Engineer: The target is a TlpA family protein disulfide reductase from Rhodoplanes. Its site is made mostly of loops, bordered by helix and strand residues.

The target sequence is: MLLAALTAPGGAVARETETRLLPWSGGTPPGVALDTLAGDRIDLASLHGRPVLLHFFATWCEPCRDELSGLRDFALRNDHLTVLAVDVGEVDLRVRRFVTAIGWTAPVLLDRDRAVARGFGVAALPTTIALDAALRPRLVAEGDLDWRDPVVTEPIVALATKTPDRRTPACNDATC

The starting binder is this nanobody: EVQLVESGGGLVQAGGSLRLSCVASGIDLRKSTMAWYRQPPGNERDWVATISLGFTSAADSVKGRFTVSRDNAKNTLYLQMNSLEPEDTATYYCWDFFRDIWGQGTLVTVSS

A model of the two together, with the target as the first chain:
């Protein structure tokens, strides 16, 4: 009876590589005002009006490297979302070399002292936090995601406040 | 207060194995990103391996030989070191990545 008693001991690898997108259950997030690799500065509060993905990564994080090209392609297909990569605790030159090598095109924020990551309760890399258009956190994933998988992408895209292609109700511009 | 205490270092012959432990207090390792670093004599600290939620990562110089793991019930981080080489001689530190907190280190000496 070799397989019958196979409860794995302990929970040392409780993260079995399956990543799930979960509702946000953390507290009020911190303010975010960070330098970018481009040399300007982004204040998250100035980005309300569109959903924001905060994607926390580091250059030593192999799943982060594998995931970022898929996330880049997702971002290019979904211009109604703002995608921000947030590097945690690394020097600018290392980050620049890394994102250039993978062809990353969205803004890269520098969380040099890890304070933004800690304020969001980020304890693992990669971590993705999806904010709605009012910048309220709605979804979180600890671990890499398959950005081609509708189970992942549809809940995130649904956060967008869609404006109908028409500026007025279909029944009429003035008579509804 | 967060504390990290390493142990398990010692003298070992080349080709041998050791398992280092890092006992954490004041934090819950289930939700932590932890790393091992080493400082060879006369040199700077080098990254060895990291464990986070759902993955581990290791430096090229130790891939296939070193494995990082944790035991959540004991709140302890491990580094299993196999096929040790004299170049692995160093003081080994555990580190809480997001809190930037270090242990005191444990010395590993690999003799040829």
């Amino acid at each position: 009876m070799l397989l019958a008693a196979l409860t794995a001991p302990g929970g040392a690898v409780a993260r079995e590589t399956e990543t799930r997108l979960l509702p946000w259950s953390g507290g009020t997030p911190p303010g975010v005002a960070l330098d970018t690799l481009a040399g300007d500065r982004i204040d998250l509060a100035s980005l309300h009006g569109r959903p924001v993905l905060l994607h926390f990564f580091a250059t030593w994080c192999e799943p982060c490297r594998d995931e970022l090209s898929g996330l880049r392609d997702f971002a290019l297909r979904n211009d109604h979302l703002t995608v921000l990569a947030v590097d945690v605790g690394e020097v600018d030159l290392r980050v620049r070399r890394f994102v250039t090598a993978i062809g990353w095109t969205a803004p890269v924020l520098l969380d040099r002292d890890r304070a933004v990551a800690r304020g969001f309760g980020v304890a693992a890399l990669p971590t993705t936090i999806a904010l709605d258009a009012a910048l309220r956190p709605r979804l979180v994933a600890e671990g890499d995601l398959d950005w081609r998988d509708p189970v992942v992408t549809e809940p995130i895209v649904a956060l967008a406040t869609k404006t109908p292609d028409r500026r007025t109700p279909a029944c009429n511009d003035a008579t509804c | 207060e967060v504390q990290l205490v390493e142990s398990g270092g010692g003298l070992v012959q080349a080709g041998g194995s050791l398992r280092l432990s890092c006992v954490a207090s004041g934090i819950d390792l289930r939700k932590s990103t932890m790393a091992w670093y080493r400082q060879p004599p006369g040199n700077e600290r080098d990254w060895v391996a990291t464990i986070s939620l759902g993955f581990t990562s290791a430096a090229d110089s130790v891939k296939g030989r070193f494995t990082v793991s944790r035991d959540n019930a004991k709140n302890t981080l491990y580094l299993q070191m196999n096929s040790l080489e004299p170049e692995d001689t160093a003081t080994y530190y555990c580190w809480d990545f997001f809190r930037d907190i270090w242990g005191q280190g444990t010395l590993v000496t690999v003799s040829s």

Analyst: Numbering runs sequentially along each chain, not by an antibody scheme. All structures and effects here come from computation, not experiment.

Engineer: The first trial combines F98→D and D100→W in binder CDR3. F98 lies against target V88, A117 and V122 through L125, while D100 grazes target R114. Which way does binding move?

Analyst: Sharply downward in the prediction, with no reliable placement of the binder. Putting a charge into a nonpolar patch is a likely cause, though the two substitutions are not separated.

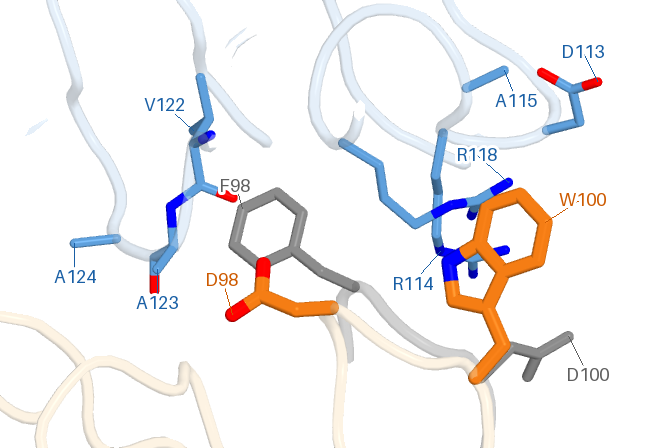
F98→D and D100→W laid onto the parent's pose near target R114, R118 and V122, with old side chains gray, new ones orange and target residues blue. Here and below, any dashes link polar atoms that lie close in one sampled model; the discussion ignores those that don't recur across predictions.

Engineer: In CDR2, S52 only brushes target A124 and L125. Does S52→R help or hurt?

Analyst: It is predicted to hurt badly. The binding arrangement becomes uncertain, perhaps because arginine is too long for this space.

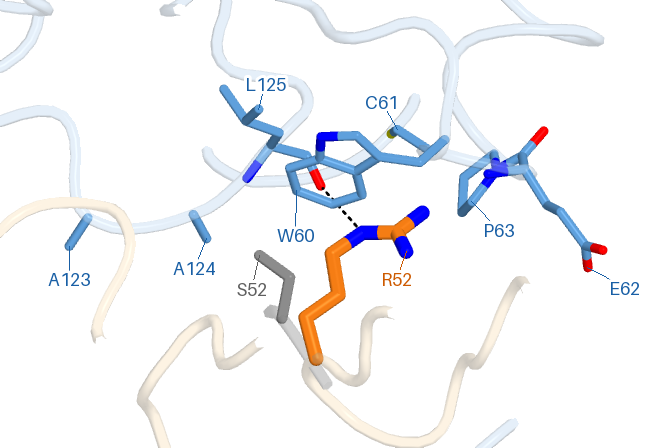
S52→R near target W60, A124 and L125.

Engineer: K31 in CDR1 just reaches target A123 and E142. How does K31→R stack up against the parent?

Analyst: Ahead on predicted binding, so it becomes the parent. R31 forms a salt bridge with target E142, probably because its broad guanidinium group meets the carboxylate more readily than lysine's amine.

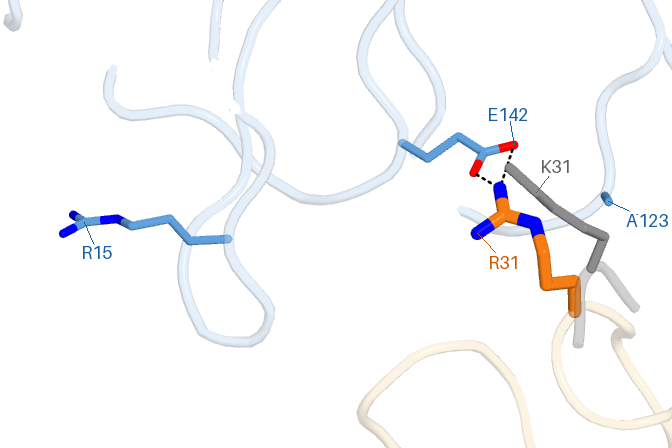
K31→R near target R15, A123 and E142.

Engineer: Next come S52→N and F55→Y in CDR2. S52 skims target A124 and L125, and F55 rests on target W60, C61 and P63. Which direction does binding take?

Analyst: Upward in the model, and both are kept. N52 meets target W60 and L125 and hydrogen-bonds to the L125 backbone. Y55 retains the packing only with target P63, and binder S57 loses its bond to the target W60 backbone. The new amide bond may outweigh those losses, but neither substitution can take the credit alone.

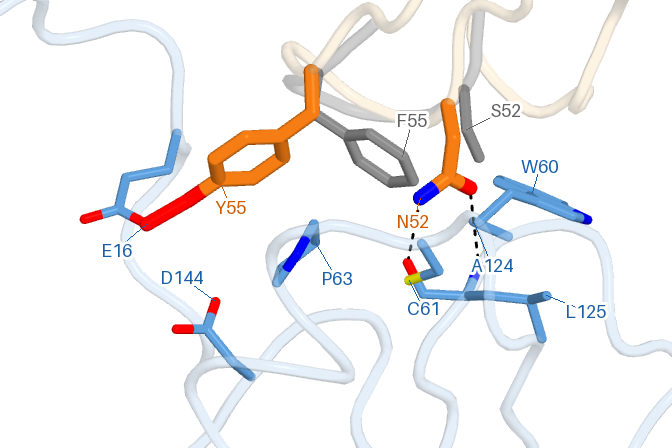
S52→N and F55→Y near target W60, P63, L125 and D144.

Engineer: G54 in CDR2 has no lasting contact with the target. Is G54→L a help or a hindrance?

Analyst: A major hindrance to predicted binding, leaving no trustworthy pose. The loop may need a backbone shape that glycine adopts easily.

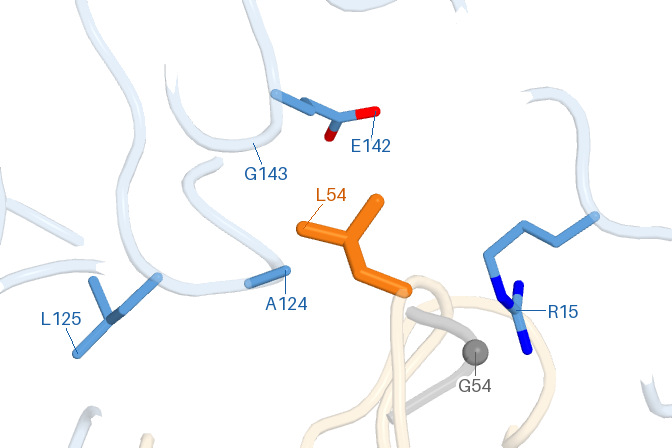
G54→L near target A124, L125 and E142.

Engineer: How does G54→H, at that same noncontacting position, compare with the parent?

Analyst: Far behind, as computed, and again without a settled pose. An aliphatic chain and a polar ring fare alike, suggesting a limit set by space or backbone geometry.

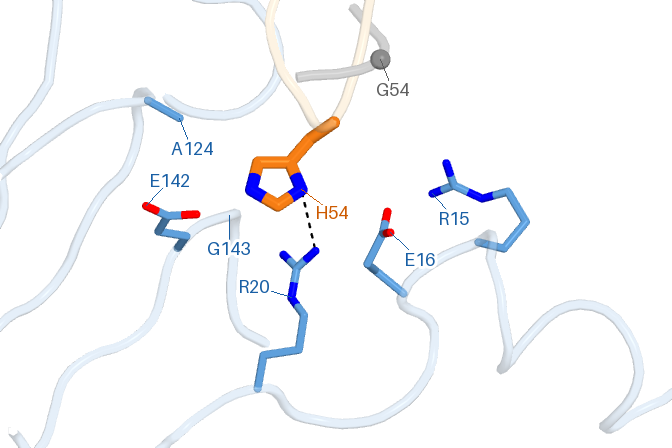
G54→H near target R15, A124 and E142.

Engineer: T33 in CDR1 sits against target W60 and hydrogen-bonds to the target A123 backbone. Where does T33→I send binding?

Analyst: Strongly upward in the prediction, making this the new parent. I33 gives up those hydrogen bonds but presses against target W60, A124 and L125. Binder R31 gains packing with target A123, while binder N52 loses its packing with W60. Isoleucine probably fills this nonpolar surface better than the smaller, polar threonine.

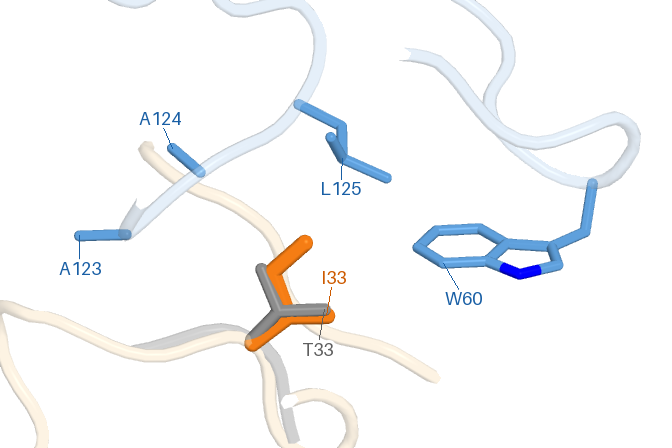
T33→I near target W60, A123, A124 and L125.

Engineer: L53 in CDR2 leans on target A124, and R99 in CDR3 grazes target R118. Do L53→R and R99→F together help or hurt?

Analyst: Neither, by prediction, so the parent stays. R53 keeps the target A124 contact and bonds to the target E142 backbone, while F99 lies along target R118. The added contacts bring no clear gain, and the structure does not show why.

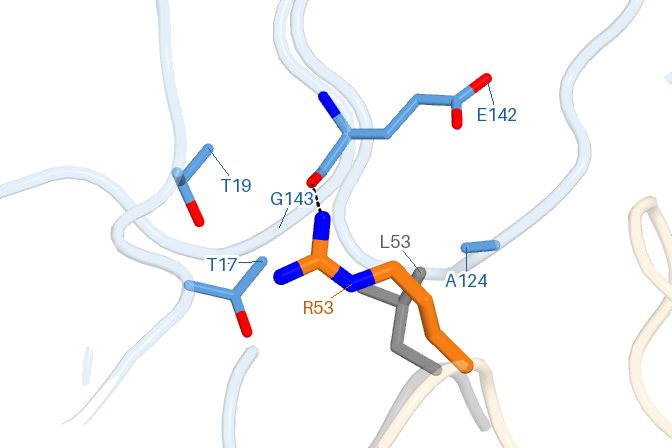
L53→R near target A124, E142 and G143.

Engineer: Binder N52 hydrogen-bonds to the target L125 backbone. Where does N52→T stand against the parent?

Analyst: Far behind in modelled binding, with no dependable pose. Threonine may be too short to make that bond. Since serine is tolerated in the starting design, threonine's branch may also crowd the loop.

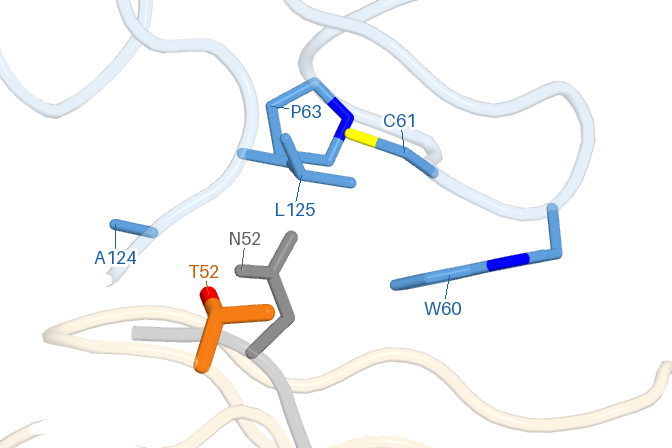
N52→T near target W60, A124 and L125.

Engineer: S32 in CDR1 shares a backbone-to-backbone hydrogen bond with target A123. Which way does S32→R shift binding?

Analyst: Steeply downward, as modelled. R32 hardly reaches target A123, which now makes its backbone bond with binder I33. The larger side chain may displace the loop.

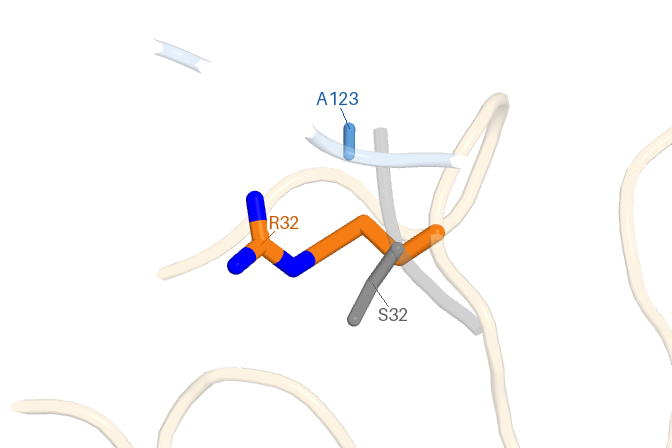
S32→R near target A123.

Engineer: Now L53→R is paired with S57→D, also in CDR2. L53 contacts target A124, and S57 has no steady partner. Does the pair help or hurt?

Analyst: Neither: predicted binding is about level, and the pair is dropped. R53 lies against target A124 and E142 and bonds to the E142 backbone, while D57 finds no partner. In neither pairing does that extra bond bring a net benefit.

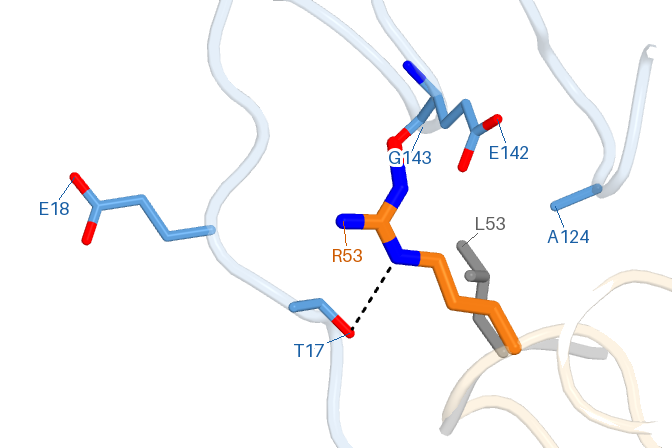
L53→R near target A124, E142 and G143, with the old binder laid onto the new pose.

Engineer: Binder F98 nestles among target V88, A117 and V122 through L125, its backbone bonded to target R118. How does F98→W measure up?

Analyst: Far behind the parent in the prediction. W98 keeps the R118 bond, adds packing with target R114 and R118, and bonds to the target A123 backbone. However, it loses target A124 and L125, and binder R31 loses its salt bridge. The bigger ring seems to shift the fit across the interface.

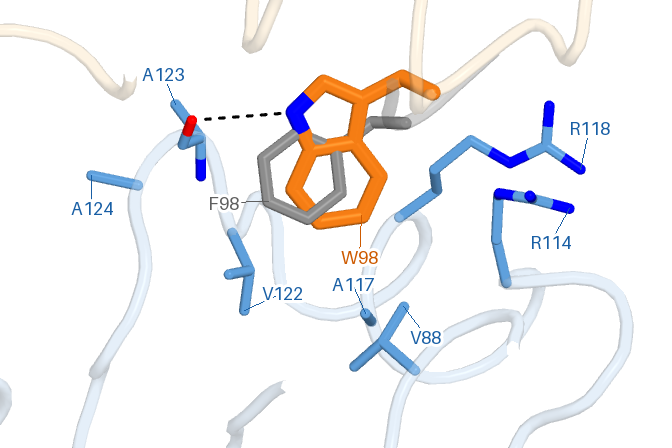
F98→W near target V88, R114, R118 and A123.

Engineer: In CDR3, F97 contacts target W60, V88 and L125 and bonds through its backbone to target R114. F98 occupies the adjoining patch. What direction does binding take with F97→L plus F98→T?

Analyst: A large predicted step downward, with no credible pose. Losing both rings probably leaves the nonpolar surface poorly covered, though each substitution's share is unknown.

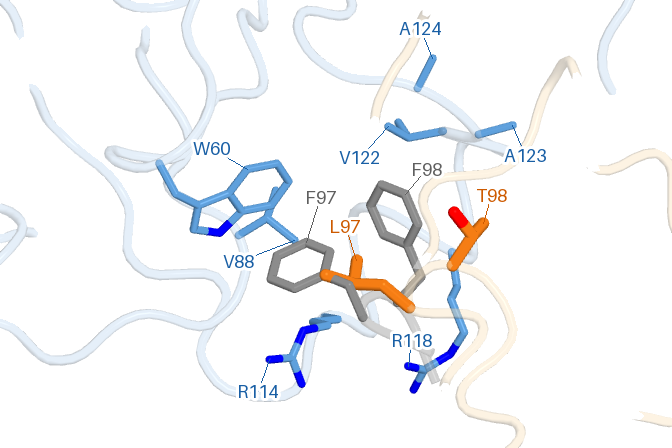
F97→L and F98→T near target W60, V88, R114 and V122.

Engineer: Does F97→R alone, replacing the ring beside target W60, V88 and L125, help or hurt?

Analyst: It hurts greatly in the model, and the binder's placement is unresolved. Those nonpolar neighbors likely offer too little compensation for burying a charge.

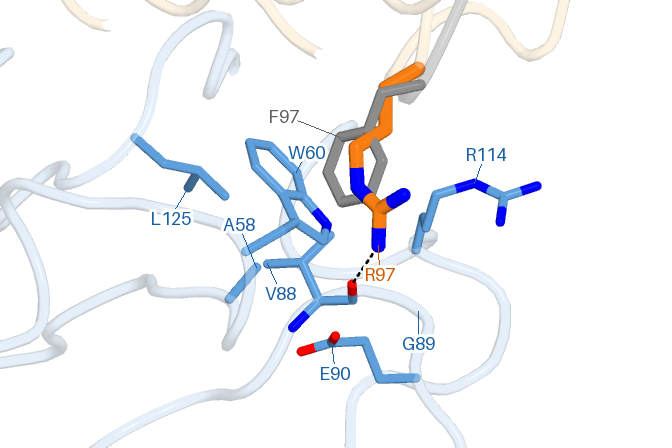
F97→R near target W60, V88, E90 and L125.

Engineer: Back at binder S32, with its backbone bond to target A123, how does S32→L compare with the parent?

Analyst: Far behind on computed binding. L32 only skims target A123, and binder R31 loses its packing there too. Leucine and arginine both fare poorly, which points to bulk more than charge.

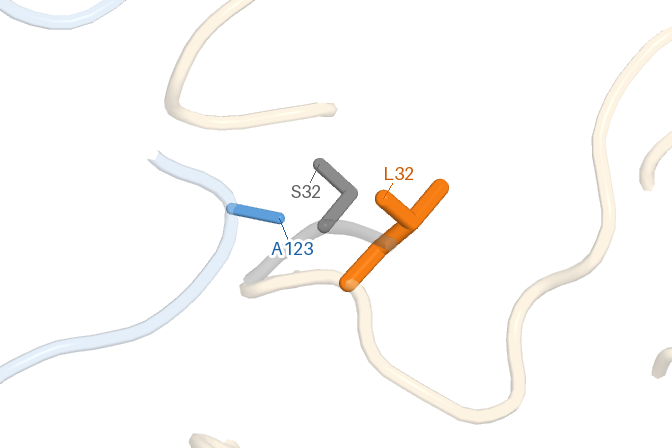
S32→L near target A123.

Engineer: T50 in CDR2 rests against target W60. Which way does binding go with T50→E?

Analyst: Downward, by prediction. E50 still meets target W60, and binder L53 gains contact with target E142, so the contacts do not explain the drop. Partly burying a carboxylate may be the cost.

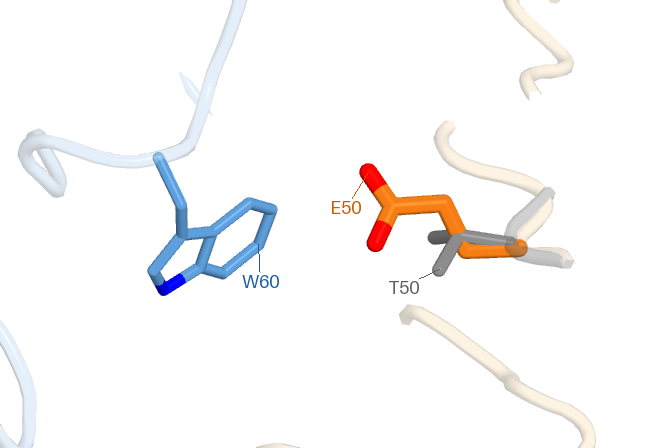
T50→E near target W60, with the old binder laid onto the new pose.

Engineer: Binder L53 touches target A124, and binder F98 spans the patch from target V88 to L125. Do L53→F and F98→L help or hurt?

Analyst: They hurt predicted binding. F53 contacts target R15 and A124, and binder I33 gains target A123. L98 keeps its backbone bond to target R118 but packs only against A123. Reduced coverage there is a plausible cause, though L53→F may contribute.

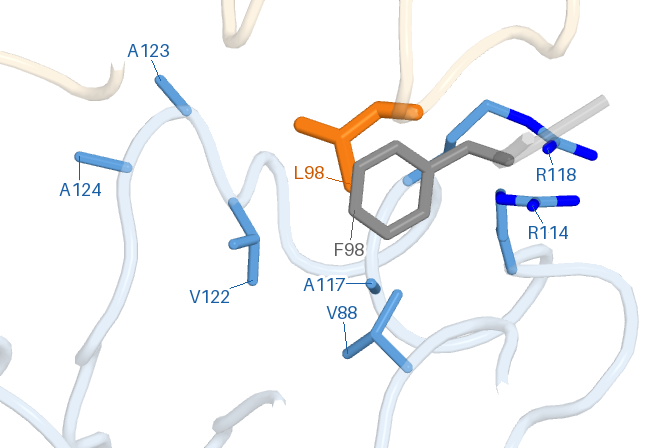
F98→L near target V88, R118, A123 and A124.

Engineer: How does F98→I alone, in that same patch, stack up against the parent?

Analyst: Behind it, as modelled. I98 keeps the backbone bond and leans on target R118, but the ring's nonpolar contacts are gone. Hydrophobicity alone appears insufficient without phenylalanine's shape and reach.

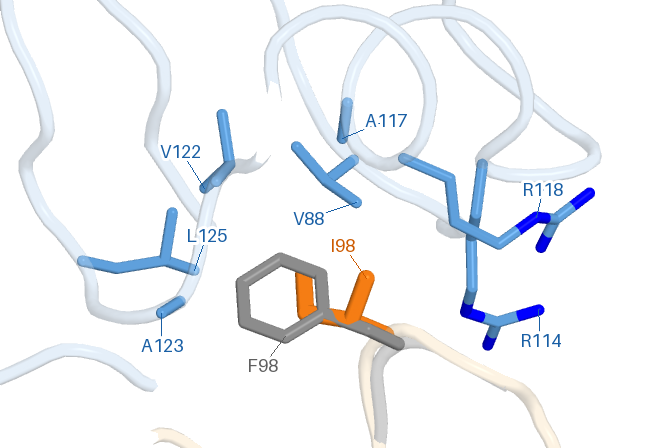
F98→I near target V88, A117, R118 and L125.

Engineer: Which design is best overall?

Analyst: The one carrying K31→R, T33→I, S52→N and F55→Y. It is predicted to bind far better than the start, with a confidently modelled interface.

Its sequence is: EVQLVESGGGLVQAGGSLRLSCVASGIDLRRSIMAWYRQPPGNERDWVATINLGYTSAADSVKGRFTVSRDNAKNTLYLQMNSLEPEDTATYYCWDFFRDIWGQGTLVTVSS

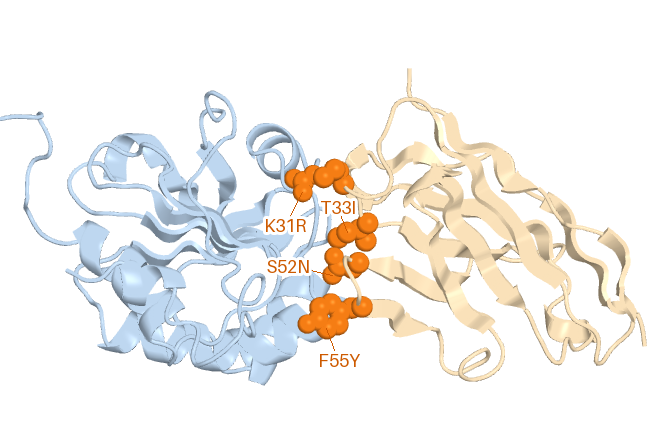
The whole final complex, with the target pale blue, the binder pale orange and side chains that differ from the start as orange spheres.

Engineer: What does this target want from a binder?

Analyst: The predictions favor closely fitted nonpolar side chains over target W60, V88, A117 and V122 through L125. Binder F97, F98 and I33 supply most of that coverage, supported by T50 and L53.

Polar contacts surround that center. Binder R31 and D100 form salt bridges with target E142 and R114, respectively. Binder S32 and N52 hydrogen-bond to the target backbone at A123 and L125. Binder Y55 rests on target P63 and, in the final model, bonds to target D144.

On the binder, the predictions favor keeping glycine at 54, a small residue at 32 and asparagine rather than arginine or threonine at 52. They argue against glutamate at 50, charge in place of the CDR3 phenylalanines, and either a larger ring or an aliphatic chain at 98.